# Designing an antibody Fv against a Burkholderiales tetratricopeptide repeat protein

The target is a tetratricopeptide repeat protein from Burkholderiales: MPTHWPAAQAGDHAGALRDAEALTRAHPTRSAGDWFNLGFLLEAAGRLADAEPAFRRALELDPKLDRAWYGLGLTLIRLHRFDDAVVALRRNTELQPMSPYGWYQLARVHMDRHEPDETLRIIRHLKGFEPKVAAQLERETGLQA

The starting Fv, numbered sequentially along each chain: VH: EVQLVESGGGLVQPGGSLRLSCAASGFTLSDYWMSWVRQAPGKGLEWVSVIKTDGSTYYADSVKGRFTISRHNSKNTLYLQMNSLRAEDTAVYYCARQKPGDDVWGQGTTVTVSS VL: DIVMTQSPSFLSASVGDRVTITCRASQGVYEFLAWYQQKPGKAPKLLIYAADILESGVPSRFSGSGSGTEFTLTISSLQPEDFATYYCQQSADSSSYTFGQGTKLEIK

Modelled complex:
């Protein structure tokens, strides 16, 4: 099962974060991956308000960057902006439909929004290709699909 | 039974071309993302290409512009067209349905590029 | 491309040993990390996906951990059939599914 986030602490990322900030400042349109990496490091450092615009900048450069939709979704969850998190995570599941983790996060966010019918729909979907993840969601949520 | 069987490997001169086939049975190939992965003699695994369910295709930088992944849905067969072959393309080529919980690989077909 | 770097590249161990293999990603891959086992002349076999989910039929002595950029495959008590080469693979970039360079595990 996916580890509960934030699983990692940001203690040893300071140098990498400085380098990522300098790189994106110097070359702001070069690479969606550069902005993604900045967003990832900011989110790991707990700088959530700064992480969101970095992920969104990555998505302006490459709207099909599935890992940036995922990172944006996680950041928005931690900001308690669950409506916006659903939008980002749906985009991730459309781009990575066989990844169980985007579906897992989306199901959890629907519980945060008090939408158990949506979570049940996702659990039923996961049973078709990720029955272990579906079973974990049933245990965690108390729902039976 | 779910199975993937590669064919079409062989000996080819540098600059030559070769088409690999991967016959799928037990499932509908176009319902899944399908990959080619290669392994040079004594070396590690190298991802080569993927075709997604919507028909979009992606390639490793080492083969981009030379290799083309495709499928024929009524034949349930995946292809890799390899052009402008180089010695470093020498490898065993696997086709794979990389689906967590249901991963399927062929046994591979060998391509040797040598003069 | 996201570069995946395994450590060590080569490992010698005895039956019964606890073995740890690490994989580092050049960019964040979250939990989108798989571990494969490959024996000579055979296709790779999936062991672990989503960083820590054991594939069906894989012995419980195998485990995975980590997230983000650092990941670990552990074999808690090495068996004779575990001598193989191990690869990590990221799927966070759905346009470039890069593998680590591999870790060859040999009998001491």
């Amino acid at each position: 099962m996916p580890t509960h986030w934030p699983a990692a602490q940001a203690g040893d990322h300071a140098g990498a974060l400085r380098d990522a900030e300098a790189l994106t400042r110097a070359h702001p349109t070069r690479s969606a991956g550069d902005w993604f990496n900045l967003g990832f490091l900011l989110e790991a450092a707990g700088r959530l308000a700064d992480a969101e615009p970095a992920f969104r900048r990555a998505l302006e450069l490459d709207p099909k960057l599935d890992r940036a939709w995922y990172g944006l979704g996680l950041t928005l969850i931690r900001l308690h902006r669950f409506d916006d998190a659903v939008v980002a995570l749906r985009r991730n599941t459309e781009l990575q439909p066989m990844s169980p983790y985007g579906w897992y996060q989306l199901a959890r966010v629907h519980m945060d929004r008090h939408e158990p019918d949506e979570t049940l729909r996702i659990i039923r979907h996961l049973k078709g290709f990720e029955p272990k993840v579906a079973a974990q969601l049933e245990r965690e949520t108390g729902l039976q699909a | 039974e779910v199975q993937l069987v590669e064919s079409g490997g062989g000996l080819v001169q540098p600059g030559g071309s070769l088409r690999l086939s991967c016959a799928a049975s037990g499932f509908t190939l176009s319902d899944y993302w399908m990959s080619w992965v290669r392994q040079a003699p004594g070396k590690g695994l190298e991802w080569v290409s993927v075709i997604k369910t919507d028909g979009s295709t992606y390639y490793a930088d080492s083969v981009k512009g030379r290799f083309t992944i495709s499928r024929h849905n009524s034949k349930n067969t995946l292809y890799l067209q390899m052009n402008s072959l180089r010695a470093e393309d020498t490898a065993v080529y696997y086709c794979a349905r990389q689906k967590p919980g249901d991963d399927v690989w062929g046994q591979g077909t060998t391509v040797t590029v040598s003069s | 491309d996201i570069v995946m770097t395994q450590s060590p590249s080569f490992l010698s161990a005895s039956v019964g040993d606890r073995v740890t293999i690490t994989c580092r990603a050049s960019q964040g891959v979250y939990e989108f990390l798989a571990w494969y086992q490959q024996k000579p002349g055979k296709a790779p076999k999936l062991l672990i996906y989503a960083a820590d989910i054991l594939e069906s039929g894989v012995p419980s002595r195998f485990s995975g951990s980590g997230s983000g950029t650092e990941f670990t495959l552990t074999i808690s008590s090495l068996q004779p059939e575990d001598f193989a080469t191990y690869y990590c693979q990221q799927s966070a970039d759905s346009s470039s599914y890069t593998f680590g360079q591999g870790t060859k595990l040999e009998i001491k």

All structures and effects on binding described here are inferred by computation rather than measured.

## The heavy CDR3 loop

What does heavy Q98→L do, given that the glutamine has no lasting contact with the target? Predicted affinity increases, and this variant becomes the template, the design on which further replacements are made. The leucine does not settle against the target either, so contacts leave the gain unexplained.

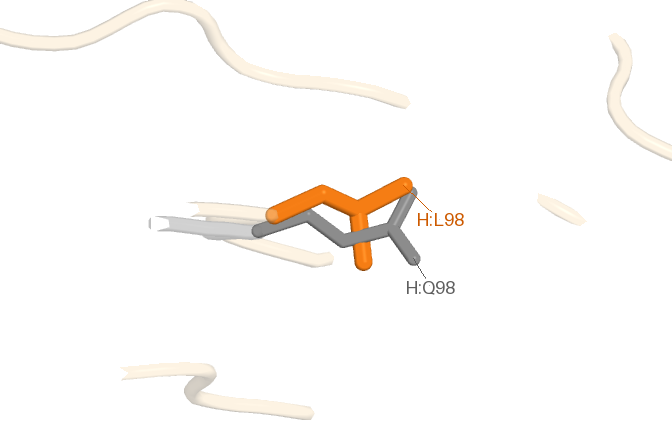
Heavy Q98→L, with no target residue near enough to draw; close-ups show old side chains in gray, new ones in orange and target residues in blue. These views use one predicted model apiece and draw its polar contacts as dashes; the text follows the consensus of the predictions, so the two can differ.

## The light CDR3 loop

Light D93 lies against target R67 and forms a salt bridge with it, but also sits near the like charge of target D66. How does light D93→Y fare? Predicted affinity is far lower, and the Fv cannot be placed on the target reliably. The salt bridge probably matters more than any relief from repulsion.

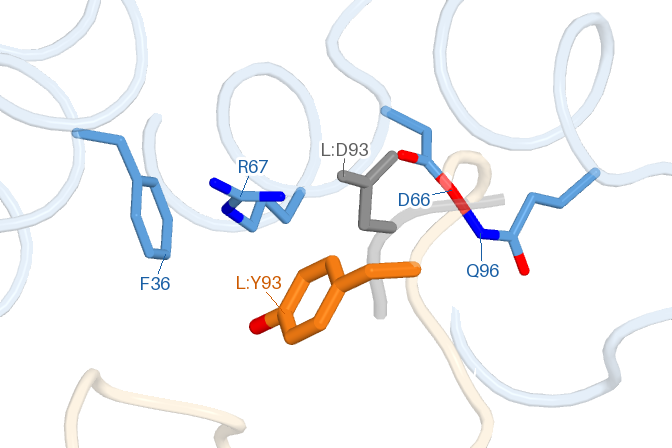
Light D93→Y beside target F36, D66, R67 and Q96.

Next door, light S94 hydrogen-bonds to target D66 through both side chain and backbone, and rests against target Q96. What follows from light S94→A? Predicted affinity decreases sharply. Alanine still meets Q96, but the bonds to D66 disappear, and heavy W33 loses touch with target P97. The serine hydroxyl seems to anchor this loop.

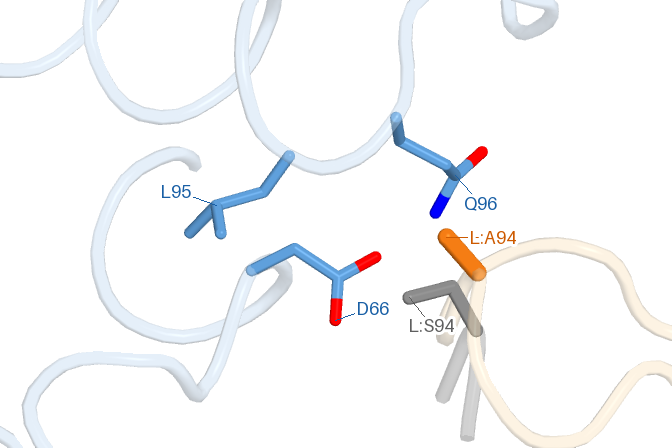
Light S94→A with target D66, L95 and Q96.

## The light CDR1 and CDR2 loops

The backbone of light G28 hydrogen-bonds to target N37. What happens when light G28→M adds a side chain? The variant greatly underperforms the template in silico and yields no dependable bound structure. Perhaps the loop needs glycine's small size or the backbone angles it allows.

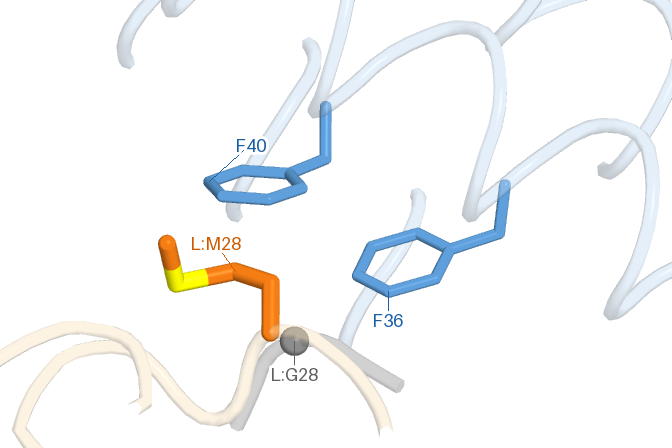
Light G28→M near target F36 and F40.

Light Y30 nestles among target F36, F40, Y70, G71 and L74, a largely hydrophobic patch on the helices. How does light Y30→H compare? Predicted affinity is much lower. Histidine keeps F36, F40 and Y70 but misses G71 and L74, suggesting that a smaller, more polar ring fills the patch poorly.

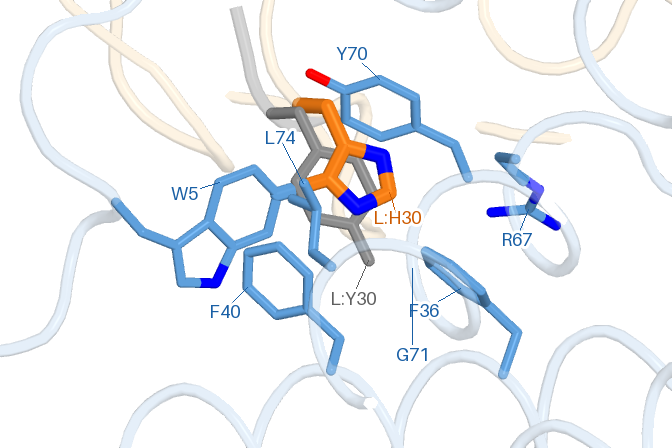
Light Y30→H among target F36, F40, Y70, G71 and L74.

And light Y30→L, which offers that same patch an aliphatic side chain? Predicted affinity decreases steeply. The modelled complex is too uncertain for its contacts to be read, but hydrophobicity without a broad, flat ring appears insufficient.

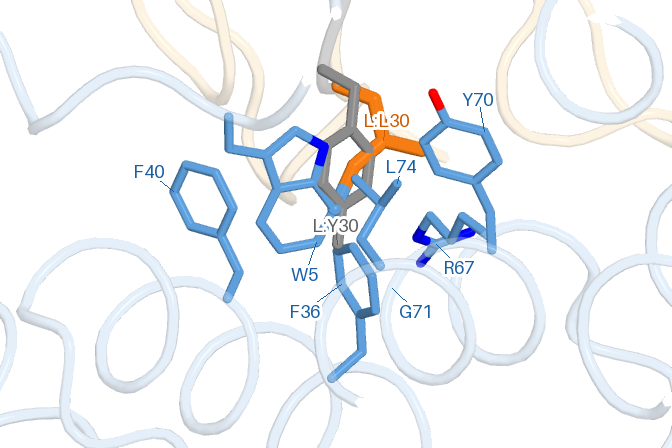
Light Y30→L with target F36, F40, Y70 and L74.

What about light Y30→F, which presents the ring to the patch without its hydroxyl? Predicted affinity is lower, though by less than with histidine or leucine. Phenylalanine touches the same residues as tyrosine, while light L54 loses its backbone hydrogen bond to target K132. The ring likely does much of the work, yet the hydroxyl seems to help despite having no evident bonding partner. The template keeps tyrosine.

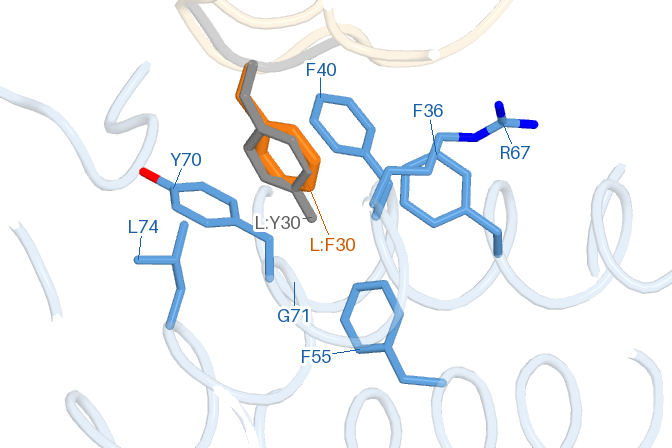
Light Y30→F among target F36, F40, F55, Y70, G71 and L74.

In CDR2, light D52 has no stable partner on the target. Does removing its charge with light D52→S matter? Predicted affinity is about the same, and the aspartate stays. Serine finds no partner either. Backbone hydrogen bonds from light A50 to target Y101 and from light S91 to target Q96 drop out, apparently at little cost.

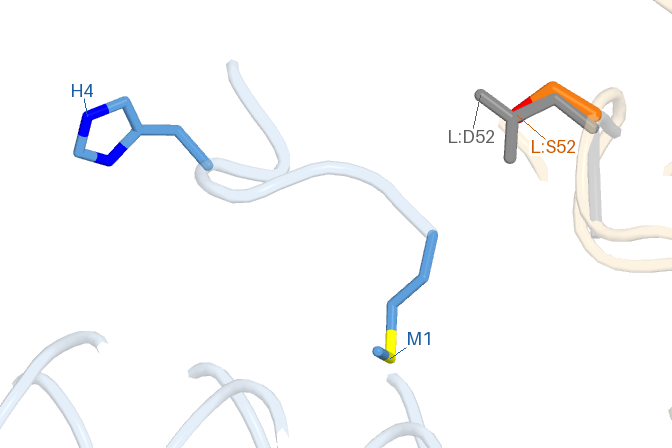
Light D52→S near target M1 and H4.

Back in CDR1, light L33 only grazes target Y101. What comes of the larger side chain in light L33→F? The variant matches the template in silico and is not carried forward. Phenylalanine makes equally faint contact. Heavy K99 gains a salt bridge to target E130 and heavy P100 meets target Y101, while heavy K99 leaves target M98 and light L54 loses its bond to target K132. These shifts may cancel.

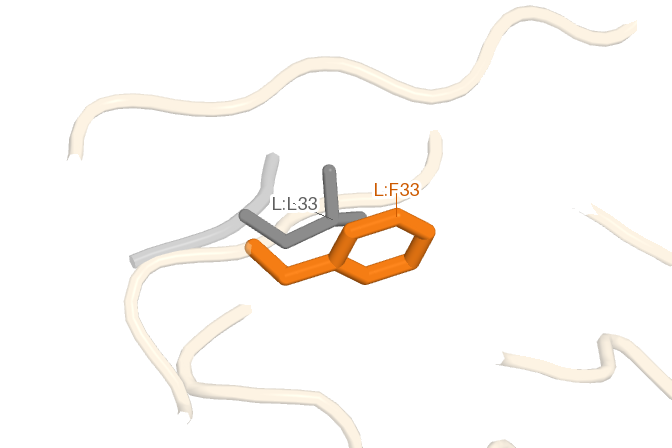
Light L33→F, with no target residue close enough to show.

## Contacts across both chains

Heavy W33 lies against target L95, Q96 and P97. Light A50 touches target M1 and Y101, bonding to the latter through its backbone, and light D93 pairs with target R67. What if heavy W33→D, light A50→L and light D93→R come together? Predicted affinity is far lower.

Heavy D33 holds no lasting contact, light L50 meets target P100, and light R93 rests on target L65. Heavy K99 also loses its hydrogen bond to the backbone of target F129. Removing the tryptophan and reversing the charge facing R67 are both plausible causes, but this variant cannot apportion blame.

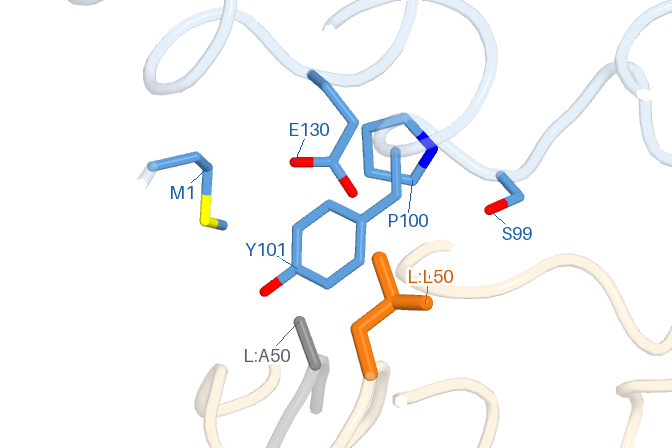
Light A50→L with target M1, S99, P100, Y101 and E130.

Heavy K99 lies along target M98 and F129 and hydrogen-bonds to the F129 backbone. How does heavy K99→F perform? Predicted affinity is essentially unchanged, so lysine remains. Phenylalanine retains only M98. Light E31 gains a hydrogen bond to target Y70, and light A50 loses its bond to target Y101. The lysine's hold on F129 seems dispensable, or is compensated elsewhere.

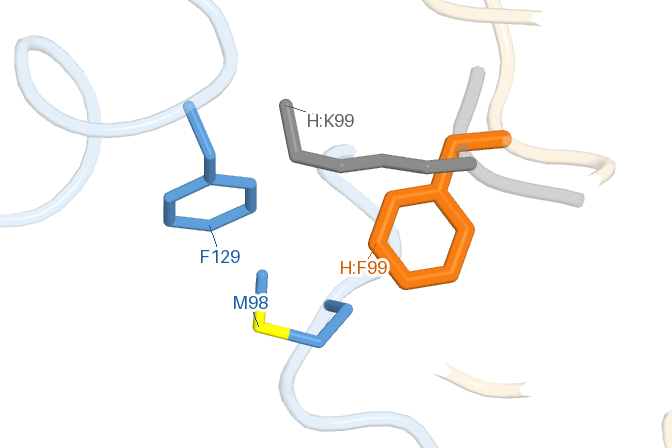
Heavy K99→F beside target M98 and F129.

Heavy G101 brushes target E130, light G28 bonds to target N37, and light Y30 fills the hydrophobic patch. What results from combining heavy G101→E, light G28→A and light Y30→L? The variant underperforms by a wide margin in silico, with no trustworthy arrangement of the complex. Light Y30→L does this alone and could account for the result, so the other replacements cannot be judged.

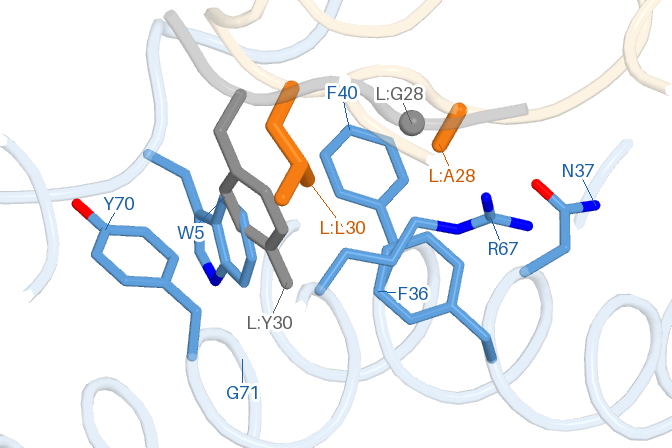
Light Y30→L and light G28→A near target F36, N37, F40 and Y70.

## Around target Y101 and K132

Light F32 sits against the rings of target Y70 and Y101. What is the effect of light F32→M, which trades an aromatic ring for a flexible chain? Predicted affinity increases greatly, and this variant becomes the template.

Methionine keeps both tyrosine contacts. Heavy K99 gains a salt bridge to target E130, and light A50 reaches target W5. Meanwhile, heavy W33 releases target L95 and P97, and light S91 loses its backbone bond to target Q96. A pliable side chain may fit the tyrosines more comfortably and let the Fv settle differently.

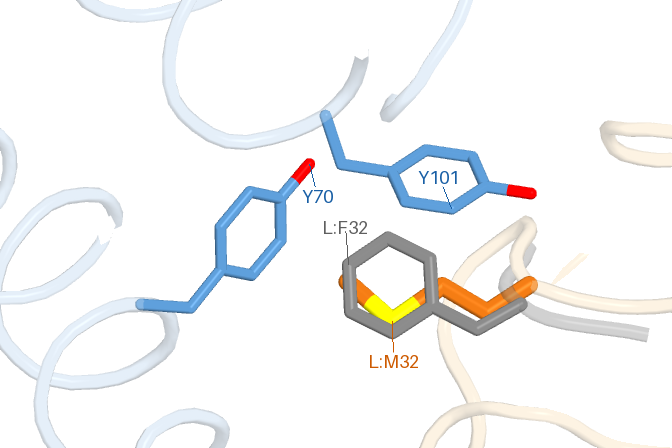
Light F32→M against target Y70 and Y101.

Light I53 makes only glancing contact with target W5, K132 and V133. Where does light I53→T lead? Predicted affinity is much lower than the new template's. Threonine hydrogen-bonds to the backbone of target M1, heavy W33 regains target L95 and P97, and light Q27 meets target G33. However, light A50 leaves W5 and light L54 loses its bond to K132. Isoleucine may help position its neighbours in the loop.

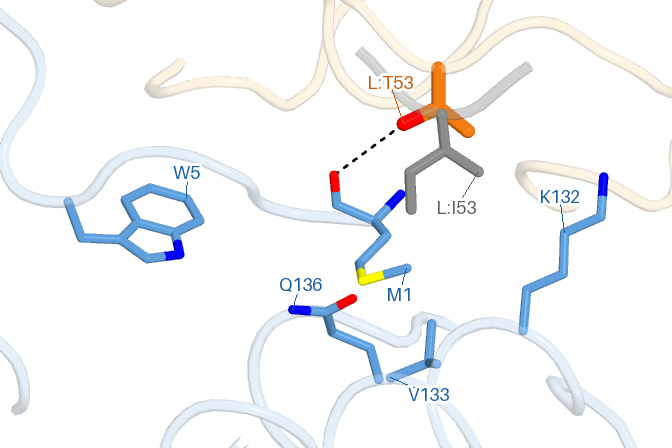
Light I53→T with target M1, W5, K132, V133 and Q136.

Suppose that lightly touching side chain is removed altogether: what does light I53→G do? Predicted affinity decreases, though less than with threonine. Glycine has no persistent contact, light E31 and A50 both lose target W5, and the bond from light L54 to target K132 again disappears. This fits a supporting role for isoleucine, which stays. Threonine may cost more because its new bond favors a displaced loop.

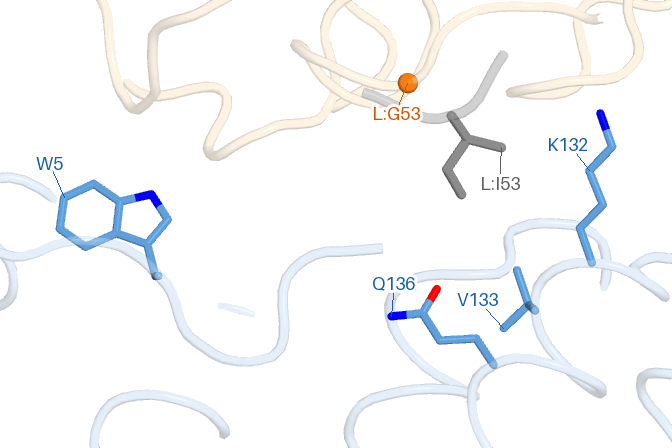
Light I53→G near target W5, K132, V133 and Q136.

## The CDR3 loops of both chains

In this template, light S94 still hydrogen-bonds to target D66. What happens with light S94→Y, which carries its hydroxyl on a large ring? The variant strongly underperforms in silico.

Tyrosine leans on target K64 and D66, but only a backbone hydrogen bond joins it to D66. Contacts appear between heavy W33 and target P97, light Y30 and target W5, and light A92 and target R67. Heavy K99 loses its salt bridge, and light A50 leaves W5. Taken with the alanine variant, this suggests that D66 calls for a hydroxyl on a short side chain.

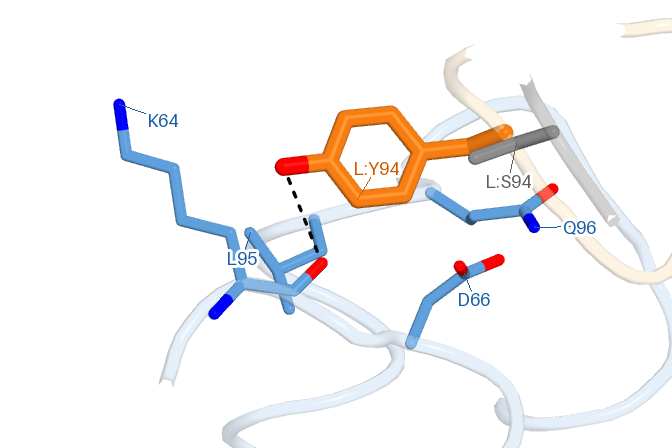
Light S94→Y beside target K64, D66, L95 and Q96.

Heavy G101 scarcely reaches target E130, heavy D103 has no regular partner on the target, and light S91 skims target Y101. What do heavy G101→S, heavy D103→H and light S91→D do together? Predicted affinity is higher, and all three enter the template.

Heavy S101 hydrogen-bonds to E130 through backbone and side chain, light D91 presses against Y101 and hydrogen-bonds to it, and heavy H103 remains unengaged. Heavy K99 gives up target F129 and E130 to lie against and bond with target S99, while heavy P100 takes up F129. The new pairings of hydroxyl with carboxylate plausibly explain the gain, though no single replacement can be credited.

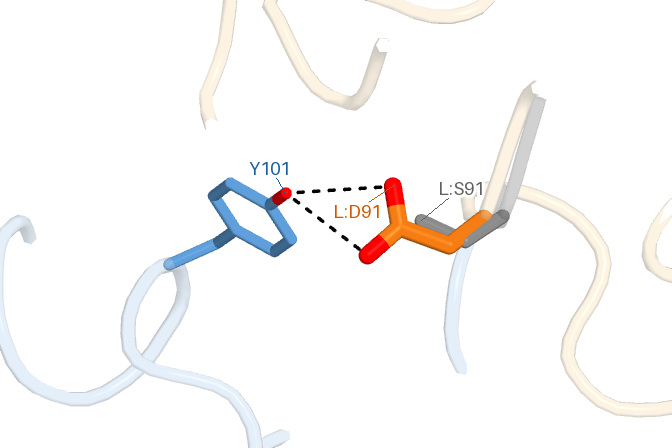
Light S91→D beside target Y101.

## The whole interface

The best design combines heavy Q98→L, G101→S and D103→H with light F32→M and S91→D, and its predicted affinity is far higher than the starting design's. Its interface is modelled with confidence.

Its sequence: VH: EVQLVESGGGLVQPGGSLRLSCAASGFTLSDYWMSWVRQAPGKGLEWVSVIKTDGSTYYADSVKGRFTISRHNSKNTLYLQMNSLRAEDTAVYYCARLKPSDHVWGQGTTVTVSS VL: DIVMTQSPSFLSASVGDRVTITCRASQGVYEMLAWYQQKPGKAPKLLIYAADILESGVPSRFSGSGSGTEFTLTISSLQPEDFATYYCQQDADSSSYTFGQGTKLEIK

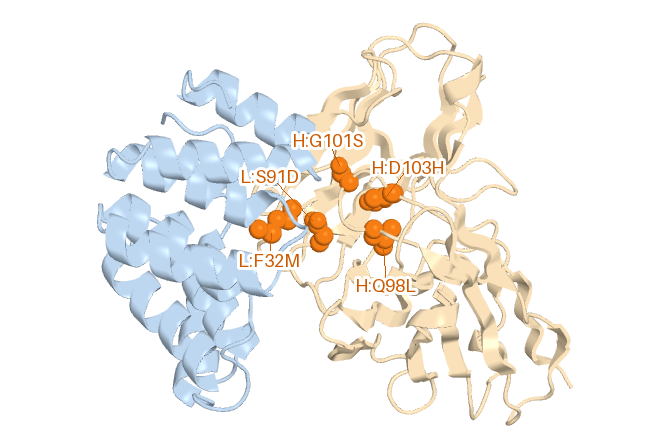
The final complex, with the target pale blue, the binder pale orange and side chains that differ from the start as orange spheres.

What does this target want from a binder? The predictions favor a large aromatic ring, preferably tyrosine, at light 30 against target F36, F40, Y70 and L74. Against target Y70 and Y101, they prefer flexible methionine to phenylalanine at light 32. They favor aspartate at light 93 for target R67 and serine at light 94 for target D66. Glycine at light 28, isoleucine at light 53 and leucine at heavy 98 are also preferred, possibly for shaping their loops.

Serine at heavy 101, facing target E130, and aspartate at light 91, facing target Y101, are favored as a set with histidine at heavy 103. The replacements tried at light 33, light 52 and heavy 99 make little computed difference.

The predictions argue against shrinking or removing the ring at light 30, adding bulk at light 28, losing the acid at light 93 or giving up the small hydroxyl side chain at light 94. They also discourage trimming light I53, however slight its own contacts may look.